# Substitutions in an antibody Fv directed at a bacterial toxin

The target was a bacterial toxin, possibly a single domain of it: MLKYRLTEEAKEDLRRIYEYGYKEFGENLADEYFHSFFEAFIKIAESPLIYQSVDNIRLGYKRCPHRSDVIYYRINQDTIEIMAIIGGQDTDVWL

Starting Fv, with heavy (HC) and light (LC) chains each numbered sequentially: VH: EVQLVESGGGLVQPGGSLRLSCAASGFSLTDYPIHWVRQAPGQGLEWVAYIDADDGSTSYADSVKGRFTISADTSKNTAYLQMNSLRAEDTAVYYCARNLFDPLLQNVAIFMDYWGQGTLVTVSS VL: DIQMTQSPSSLSASVGDRVTITCRASQSIGIFLAWYQQKPGKAPKLLIYSAYSLQSGVPSRFSGSRSGTDFTLTISSLQPEDFATYYCQQSDWVTNTATFGQGTKVEIK

Structure prediction before any mutation:
């Protein structure tokens, strides 16, 4: 199984998503959604090539939908780099 | 067998410098981040510094920022803590510890599963 | 700034007692909390990580639980070898930093 690593930007995105979820939906749902991202990172690491390439937006990036968010990543040798996590409401700011 | 062995502690005057070493065996520093944690006599634990030798990232407690530098030499499988401008409040046993690896979170969470025996640093006139 | 408040600072209990130690975070930290045991003259030993997960080799009488920002370490039936000081530790995975609580000393009557 490939390793995964989060960039500083991706860590900040995930923290923002958790804080929003905690405030709006409470602890249990925020915790469950947060945990589900790490399950998604493992799934990406298991099959990194099956997801959509988005070279026309960012060279070398791929995208994986995850519930109401999208995980953007790239493959660096044997490591999956999680570059950003962007929601539907946030795409205008970060894309 | 996973082991961490600290060395380099001793007596030093205020304003002085000292370098601690953390020799690791049974695992590679490129796979596991390393922490320094200290404990003043009769006191609790205080996290000090972190290094991930794989990507070069480091972090420090506010109490030591600008005075301490953590580094690693992967060819010797050894981490270091360079301590400058030492103060009496830096007197403590200094432990090095390995960041826990979790199958799901991998190295993302900051927890410490293996610890060395500690080395004593005394800052006194 | 996340502050960790650990209570009590010390306690005395008899062998067989159920013991609880509490650590409160000043704001939400999710499940990113660990519990350590330290015996005199020894390095700390990890007991519980990610609020609930028992480290390998740790007896099942130790467990972790959480309610909001309150985290609890429970020893279901205190044994003589459980005389030690216990620390909680918050993990800040975004900044790669950590904060320990002040500790709880458990003494056997």
């Amino acid at each position: 199984m490939l390793k995964y690593r989060l960039t500083e930007e991706a860590k900040e995105d995930l923290r923002r998503i958790y804080e929003y979820g905690y405030k709006e939906f409470g602890e249990n749902l925020a915790d469950e959604y947060f945990h589900s991202f790490f399950e998604a990172f493992i799934k990406i690491a298991e099959s990194p090539l099956i997801y959509q390439s988005v070279d026309n937006i960012r060279l070398g990036y791929k995208r994986c939908p995850h519930r109401s968010d999208v995980i953007y990543y790239r493959i660096n040798q044997d490591t999956i780099e999680i570059m950003a996590i962007i929601g539907g409401q946030d795409t205008d700011v970060w894309l | 067998e996973v082991q961490l062995v600290e060395s380099g502690g001793g007596l030093v005057q205020p304003g002085g410098s000292l370098r601690l070493s953390c020799a690791a065996s049974g695992f590679s520093l490129t796979d596991y981040p390393i922490h320094w944690v200290r404990q003043a006599p009769g006191q609790g634990l205080e996290w000090v510094a972190y290094i991930d030798a794989d990507d070069g990232s480091t972090s420090y407690a506010d109490s030591v920022k600008g005075r301490f530098t953590i580094s690693a030499d992967t060819s010797k499988n050894t981490a270091y803590l360079q301590m400058n401008s030492l103060r009496a409040e830096d007197t403590a046993v200094y432990y090095c510890a390995r960041n826990l690896f979790d199958p799901l979170l991998q190295n993302v969470a900051i927890f410490m599963d293996y610890w060395g025996q500690g080395t004593l640093v005394t800052v006194s006139s | 700034d996340i502050q960790m408040t650990q209570s009590p600072s010390s306690l005395s209990a008899s062998v067989g007692d159920r013991v609880t130690i509490t650590c409160r975070a000043s704001q939400s930290i999710g499940i990113f909390l660990a519990w350590y045991q330290q015996k005199p003259g020894k390095a700390p030993k990890l007991l519980i990580y990610s609020a609930y997960s028992l480290q390998s080799g740790v007896p099942s009488r130790f467990s972790g639980s959480r309610s909001g920002t309150d985290f609890t370490l429970t020893i279901s039936s205190l044994q003589p070898e459980d005389f030690a000081t216990y620390y909680c530790q918050q993990s800040d995975w975004v900044t790669n930093t950590a904060t320990f609580g002040q500790g709880t000393k458990v003494e056997i009557k």

All structures and binding effects were computed predictions, not measurements.

## Trial 1

LC Gly30Tyr, in CDR-L1, was predicted to improve binding over the starting design. Glycine had only grazed target Tyr18, whereas tyrosine packed against target Asp31 and Phe34, probably covering surface that glycine could not reach. HC Asp31 also gained a salt bridge to target Lys3. This variant became the baseline.

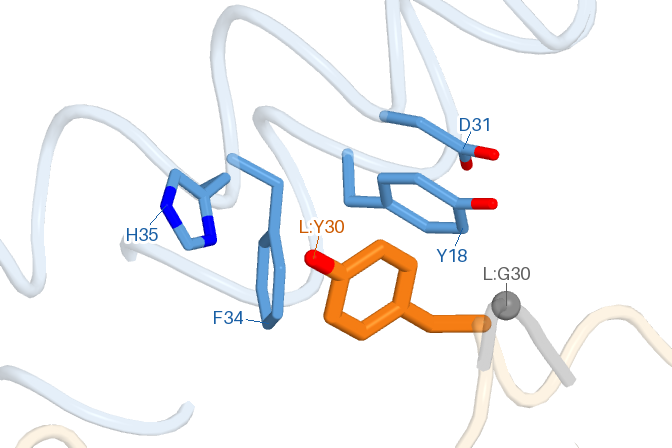
LC Gly30Tyr, with the old residue in gray, the new side chain in orange and target Tyr18, Asp31, Phe34 and His35 in blue. The close-ups each come from a single predicted structure, whose polar contacts are dashed; the discussion ignores those that don't recur across predictions.

## Trial 2

LC Trp93Leu, in CDR-L3, left predicted binding essentially unchanged. Leucine still packed against target Lys11 and Leu14, but lacked tryptophan's contacts with Arg15 and Phe34 and its backbone hydrogen bond to Lys11. Elsewhere, HC Val108 gained packing against target Leu6. The large indole ring appeared dispensable, although the substitution was not kept.

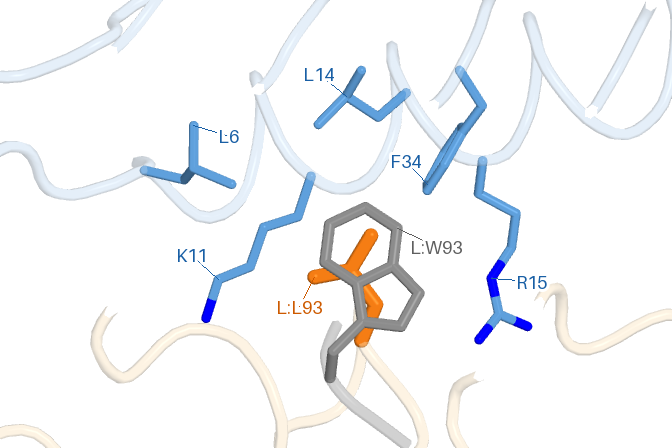
LC Trp93Leu beside target Lys11, Leu14, Arg15 and Phe34.

## Trial 3

With HC Asp55Ile + LC Trp93Phe + LC Asn96Pro, the Fv was expected to bind about as well as the baseline, which was retained. In CDR-H2, isoleucine replaced a salt bridge to target Arg5 with packing. Phenylalanine held on to target Lys11 and Phe34, while proline gave up asparagine's hydrogen bond to Lys11. A new salt bridge between LC Asp92 and target Arg15 may have offset the polar losses.

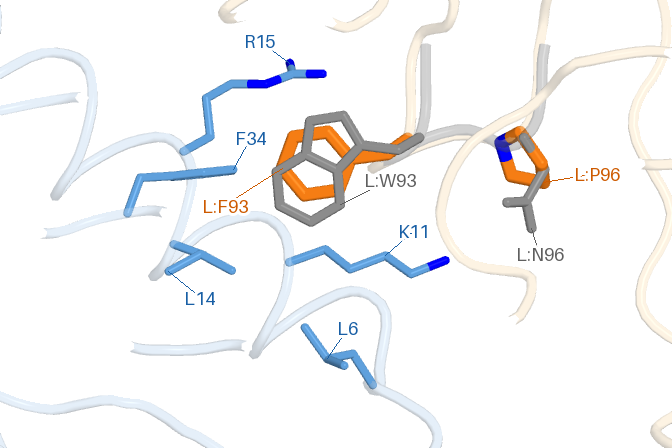
LC Trp93Phe + LC Asn96Pro with target Lys11, Arg15 and Phe34.

## Trial 4

HC Asp55Glu + LC Tyr30Phe + LC Phe32Leu was predicted to impair binding and was dropped. Glutamate kept the negative charge but lay against target Arg5 without the salt bridge. In CDR-L1, LC Phe30 preserved tyrosine's packing and added target Tyr18, whereas LC Leu32 lost target Phe34. That missing aromatic contact was a plausible cause, though it was not isolated.

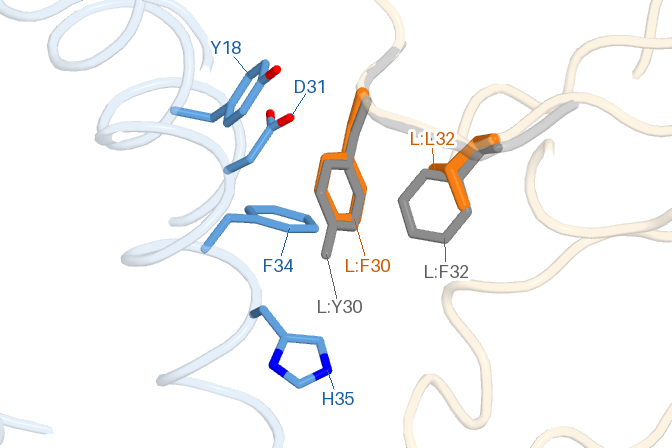
LC Tyr30Phe + LC Phe32Leu with target Tyr18, Asp31 and Phe34.

## Trial 5

A much weaker binder was expected from HC Leu104Met + LC Phe32Val + LC Asn96Glu. In CDR-H3, methionine kept the backbone hydrogen bond to target Tyr4 and the packing against Phe38, exchanging Glu39 for His35 and Ile42. Glutamate turned a hydrogen bond with target Lys11 into a salt bridge. However, valine lost target Phe34, and LC Trp93 lost its backbone bond to target Lys11 and its packing against Leu14. These losses apparently outweighed the gains, and the baseline stood.

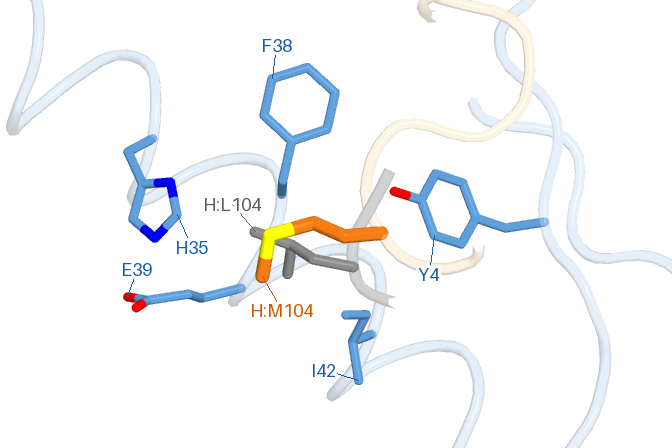
HC Leu104Met among target Tyr4, His35, Phe38, Glu39 and Ile42.

## Trial 6

LC Phe32Tyr alone was predicted to impair binding and was not kept. Either ring packed against target Phe34, so the local contacts did not explain the result, although HC Asp31 lost its salt bridge to target Lys3. The added hydroxyl may have been poorly accommodated at this nonpolar contact.

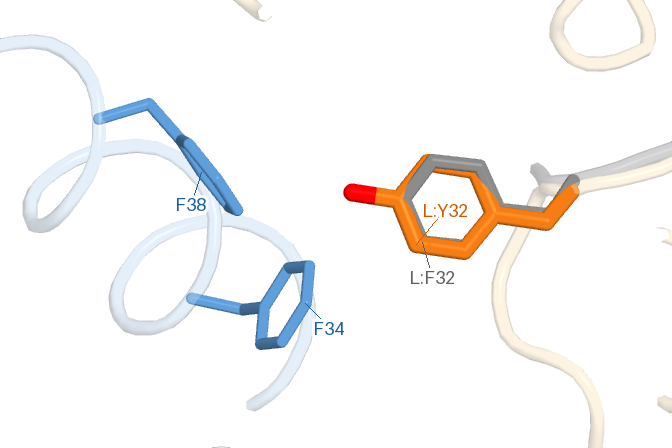
LC Phe32Tyr next to target Phe34 and Phe38.

## Trial 7

HC Gln106Trp + LC Val94Met + LC Asn96Tyr was expected to give a far weaker binder, leaving the baseline in place. Glutamine had packed against target Tyr4 and hydrogen-bonded to its backbone; tryptophan rested against Lys3 instead, and HC Asn107 took over the former contacts. Methionine kept valine's packing against target Lys11 and Arg15 and added a backbone bond to Lys11, but LC positions 93 and 96 lost their hydrogen bonds to that residue. Disruption in either chain could have been responsible.

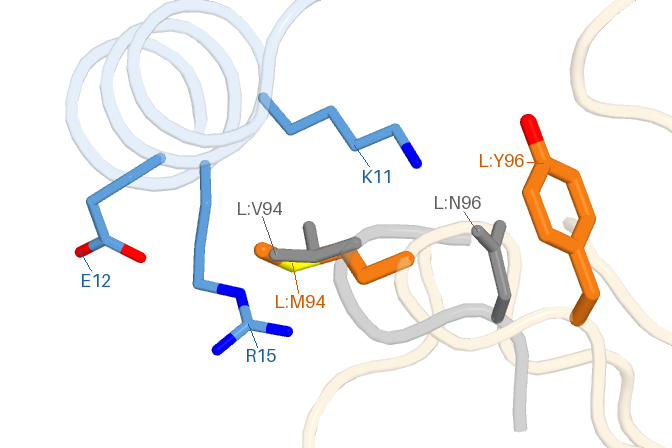
LC Val94Met + LC Asn96Tyr near target Lys11, Glu12 and Arg15.

## Trial 8

Binding was predicted to be impaired by HC Asp55Gln + LC Tyr30Met + LC Phe32Ala, and the set was discarded. Neutral glutamine touched target Arg5 but could not form the salt bridge. Methionine kept target Phe34 and exchanged Asp31 for Tyr18. Alanine made no stable contact, again suggesting that LC position 32 needed a ring to reach target Phe34.

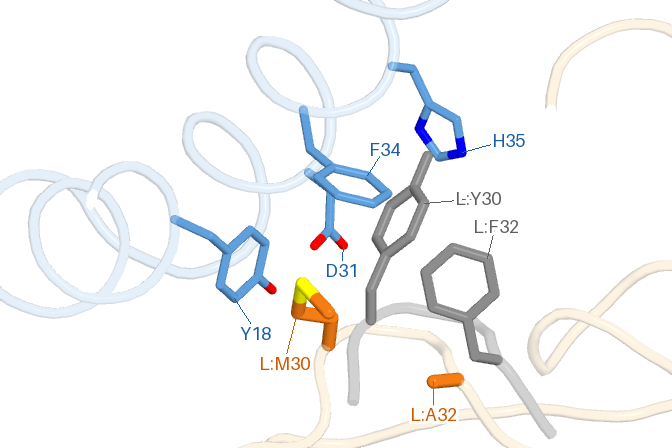
LC Tyr30Met + LC Phe32Ala with target Tyr18, Asp31 and Phe34.

## Trial 9

HC Leu105Phe + LC Tyr30Pro + LC Asn96Val made little difference to predicted binding and was not adopted. Phenylalanine retained leucine's contact with target Phe38, adding His35 and a backbone hydrogen bond to Tyr4. Proline packed against target Tyr18 and Phe34, while valine lost the hydrogen bond to Lys11. A compact nonpolar ring thus seemed tolerable at LC position 30, although the HC gains could have masked a cost.

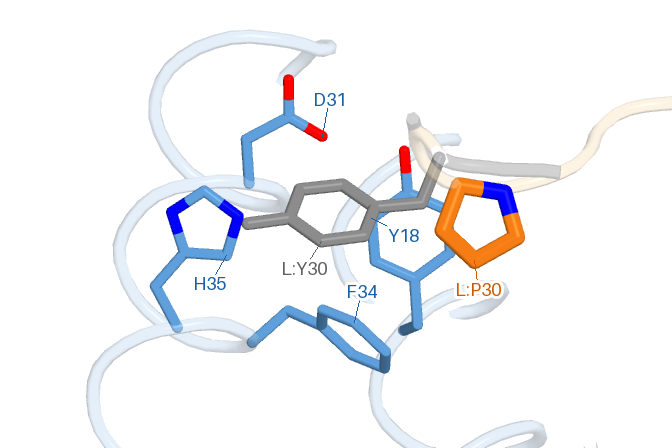
LC Tyr30Pro beside target Tyr18, Asp31 and Phe34.

## Trial 10

Neither a stronger nor a weaker binder was expected from HC Asp55Ser + HC Leu104Ile + HC Val108Ile, so the baseline remained. Serine gave up the salt bridge to target Arg5. HC Ile104 kept target Tyr4 and Phe38 but not Glu39. HC Ile108 packed against target Tyr4 and Phe38, which valine had only brushed, perhaps balancing the losses.

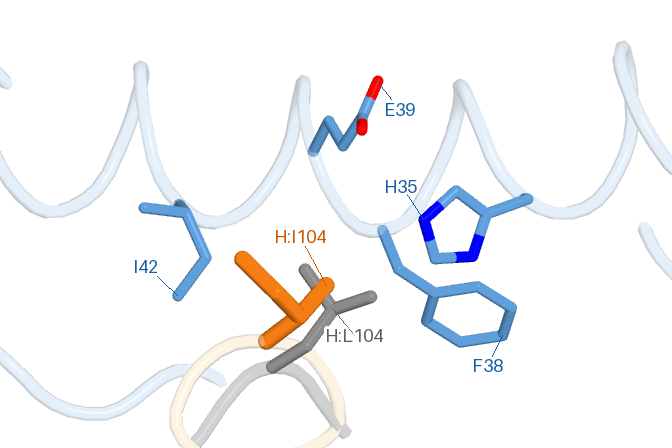
HC Leu104Ile with target His35, Phe38, Glu39 and Ile42.

## Trial 11

HC Leu104Ile + LC Ile31Glu + LC Trp93Leu was predicted to improve binding and became the baseline. HC Ile104 kept leucine's contacts and added target Ile42, while HC Gln106 gained packing against target Lys3 and Ile42. Where LC Ile31 had made no stable contact, glutamate packed against and hydrogen-bonded to target His35, despite the nearby like charge of target Asp31. LC Leu93 retained only its contacts with target Lys11.

The other substitutions had already appeared in neutral trials, which pointed toward the glutamate, but it was never tested alone and the gain may have required the combination.

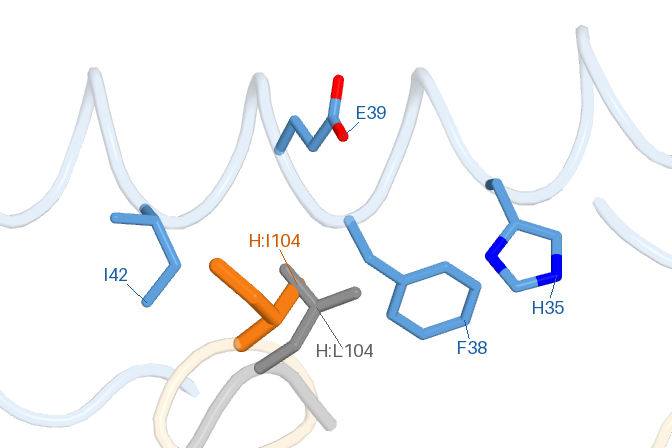
HC Leu104Ile alongside target His35, Phe38, Glu39 and Ile42.

## Trial 12

The variant carrying HC Pro103Ser + HC Gln106Asp + LC Val94Leu was expected to be a much weaker binder and was rejected. It could not be placed reliably on the target, so its contacts were unknown. In the baseline, proline and valine only skimmed target Ile42 and Lys11, respectively, whereas glutamine engaged Lys3, Tyr4 and Ile42. A shorter, charged aspartate may have broken that anchor, and removing proline may have loosened CDR-H3.

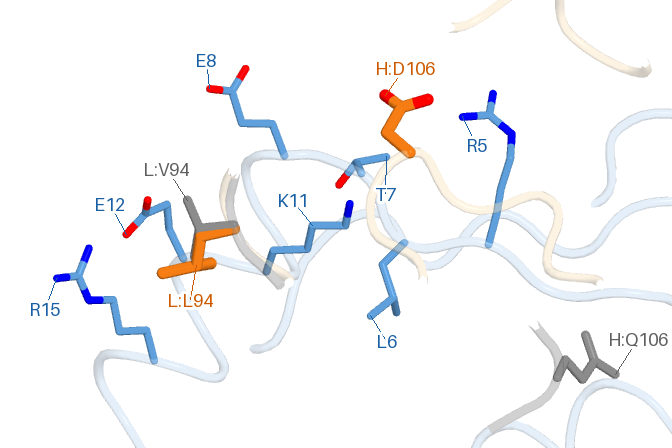
HC Gln106Asp + LC Val94Leu, laid onto the baseline's pose, with target Arg5, Leu6, Lys11 and Arg15.

## Trial 13

HC Asp54Glu + HC Val108Ile + LC Phe32Val was predicted to impair binding severely and was not kept. Glutamate retained the salt bridge to target Lys3 and also paired with Arg5, and isoleucine kept the packing against Tyr4. LC Val32 lost target Phe34 and merely grazed His35. Other contacts disappeared too, including the backbone bond from HC Leu105 to target Tyr4, suggesting that LC Phe32 might help seat the wider interface.

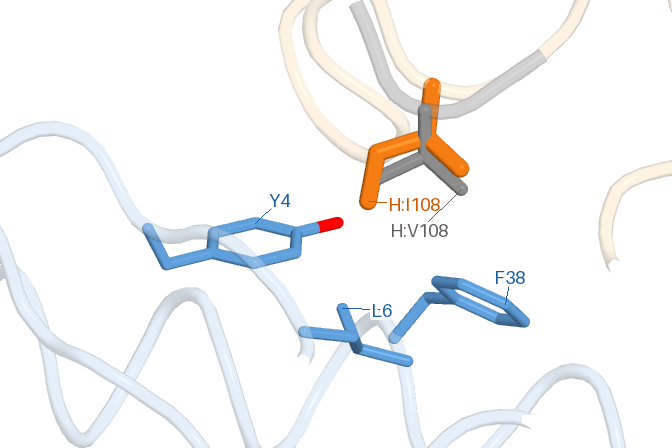
HC Val108Ile near target Tyr4, Leu6 and Phe38.

## Trial 14

On its own, LC Tyr30Asn was expected to yield a far weaker binder, so tyrosine stayed. Asparagine still contacted target Tyr18 and Phe34, although framework residue LC Arg66 lost a hydrogen bond to target Tyr18. The contacts explained so large an effect only in part. A small polar amide probably suited this aromatic patch less well than the ring of tyrosine or proline.

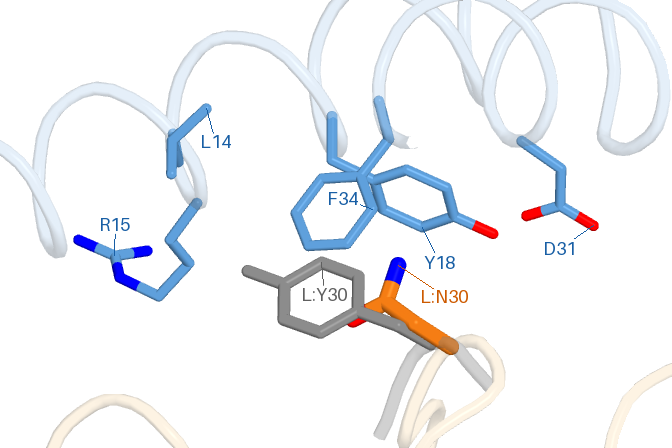
LC Tyr30Asn with target Tyr18, Asp31 and Phe34.

## Trial 15

HC Ile104Leu + HC Leu105Phe + LC Tyr30Gly, which restored two starting residues, was predicted to impair binding. Leucine lost target Ile42, and glycine gave up the packing against Tyr18 and Phe34. Phenylalanine added target His35 but here lacked the backbone bond to Tyr4. Given trial 1, removal of the tyrosine probably contributed. The baseline was unchanged.

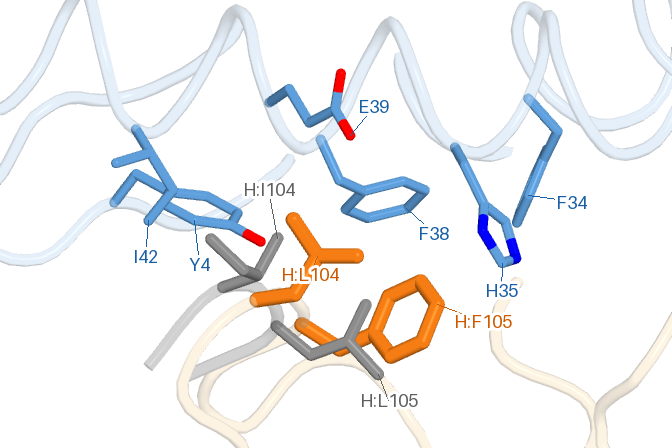
HC Ile104Leu + HC Leu105Phe with target Tyr4, His35, Phe38 and Ile42.

## Trial 16

With HC Ser28Thr + HC Leu105Tyr + HC Asn107Phe, the Fv was expected to be a stronger binder, and it became the baseline. Tyrosine kept the packing against target Phe38 and traded the backbone bond to Tyr4 for a hydrogen bond to His35, a bond that LC Glu31 relinquished. HC Phe107 lightly touched target Lys3, and HC position 28, in CDR-H1, stayed out of contact. Packing grew at HC Val108, LC Leu93 and LC Val94 but shrank at HC Ile104. A ring with a polar tip plausibly suited target Phe38 and His35, though no substitution was isolated.

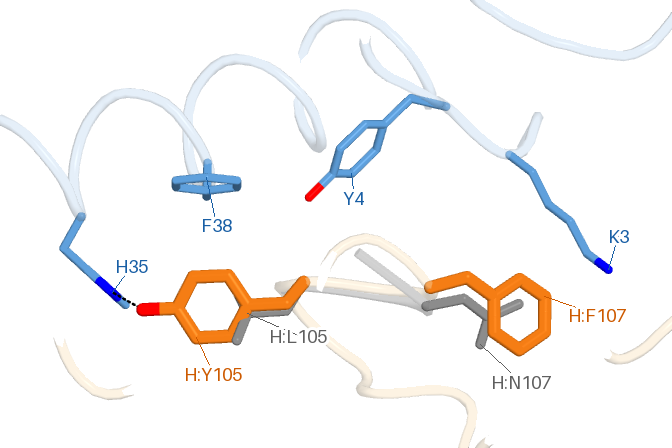
HC Leu105Tyr + HC Asn107Phe beside target Lys3, Tyr4, His35 and Phe38.

## Trial 17

HC Tyr105Gln + HC Phe107Leu + HC Val108Thr was predicted to impair binding and was discarded. Glutamine kept target Phe38 and restored the backbone bond to Tyr4, but lost the hydrogen bond to His35. Leucine, like phenylalanine, hardly reached target Lys3. Threonine, similar in size to valine but more polar, retained target Phe38 while losing Tyr4 and Leu6. Reduced nonpolar packing may have compounded the loss at target His35.

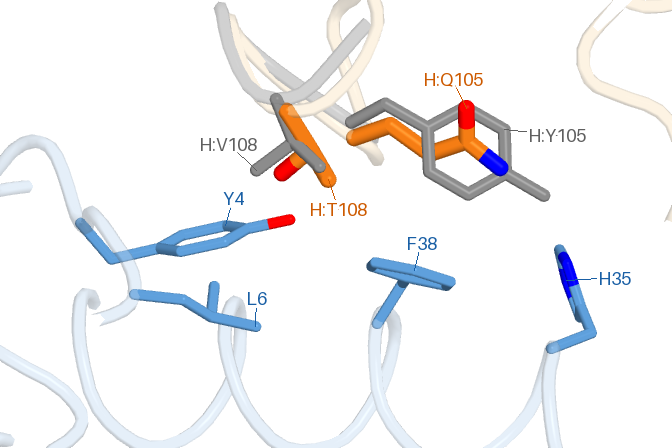
HC Tyr105Gln + HC Val108Thr with target Tyr4, Leu6, His35 and Phe38.

## Final design and target preferences

The best design came from trial 16 and was expected to be a much stronger binder than the starting Fv, with a confidently modelled interface. It carried HC Ser28Thr + HC Leu104Ile + HC Leu105Tyr + HC Asn107Phe + LC Gly30Tyr + LC Ile31Glu + LC Trp93Leu.

Final sequence: VH: EVQLVESGGGLVQPGGSLRLSCAASGFTLTDYPIHWVRQAPGQGLEWVAYIDADDGSTSYADSVKGRFTISADTSKNTAYLQMNSLRAEDTAVYYCARNLFDPIYQFVAIFMDYWGQGTLVTVSS VL: DIQMTQSPSSLSASVGDRVTITCRASQSIYEFLAWYQQKPGKAPKLLIYSAYSLQSGVPSRFSGSRSGTDFTLTISSLQPEDFATYYCQQSDLVTNTATFGQGTKVEIK

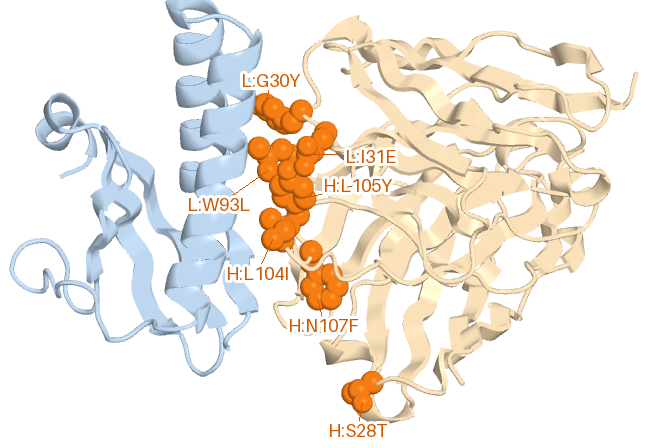
The whole final complex, with the target in pale blue, the binder in pale orange and side chains that differ from the start as orange spheres.

The predictions favored covering the target's aromatic residues with CDR-L1 and CDR-H3. The clearest evidence, from single substitutions, supported tyrosine at LC 30, against target Tyr18 and Phe34, and phenylalanine at LC 32, also against target Phe34. In CDR-H3, combined substitutions favored branched nonpolar residues at HC 104 and 108 around target Phe38, tyrosine at HC 105 reaching target His35, and glutamine at HC 106 bonded to the backbone of target Tyr4.

Salt bridges from HC Asp55 to target Arg5 and from LC Arg66 to target Asp31 accompanied this core, although the former was replaceable in some combinations and the latter was never varied. LC 93 accepted leucine in place of tryptophan.

The predictions argued against glycine or asparagine at LC 30 and against replacing LC Phe32, even with tyrosine. They also disfavored replacing HC Gln106, though that was only tried alongside other substitutions.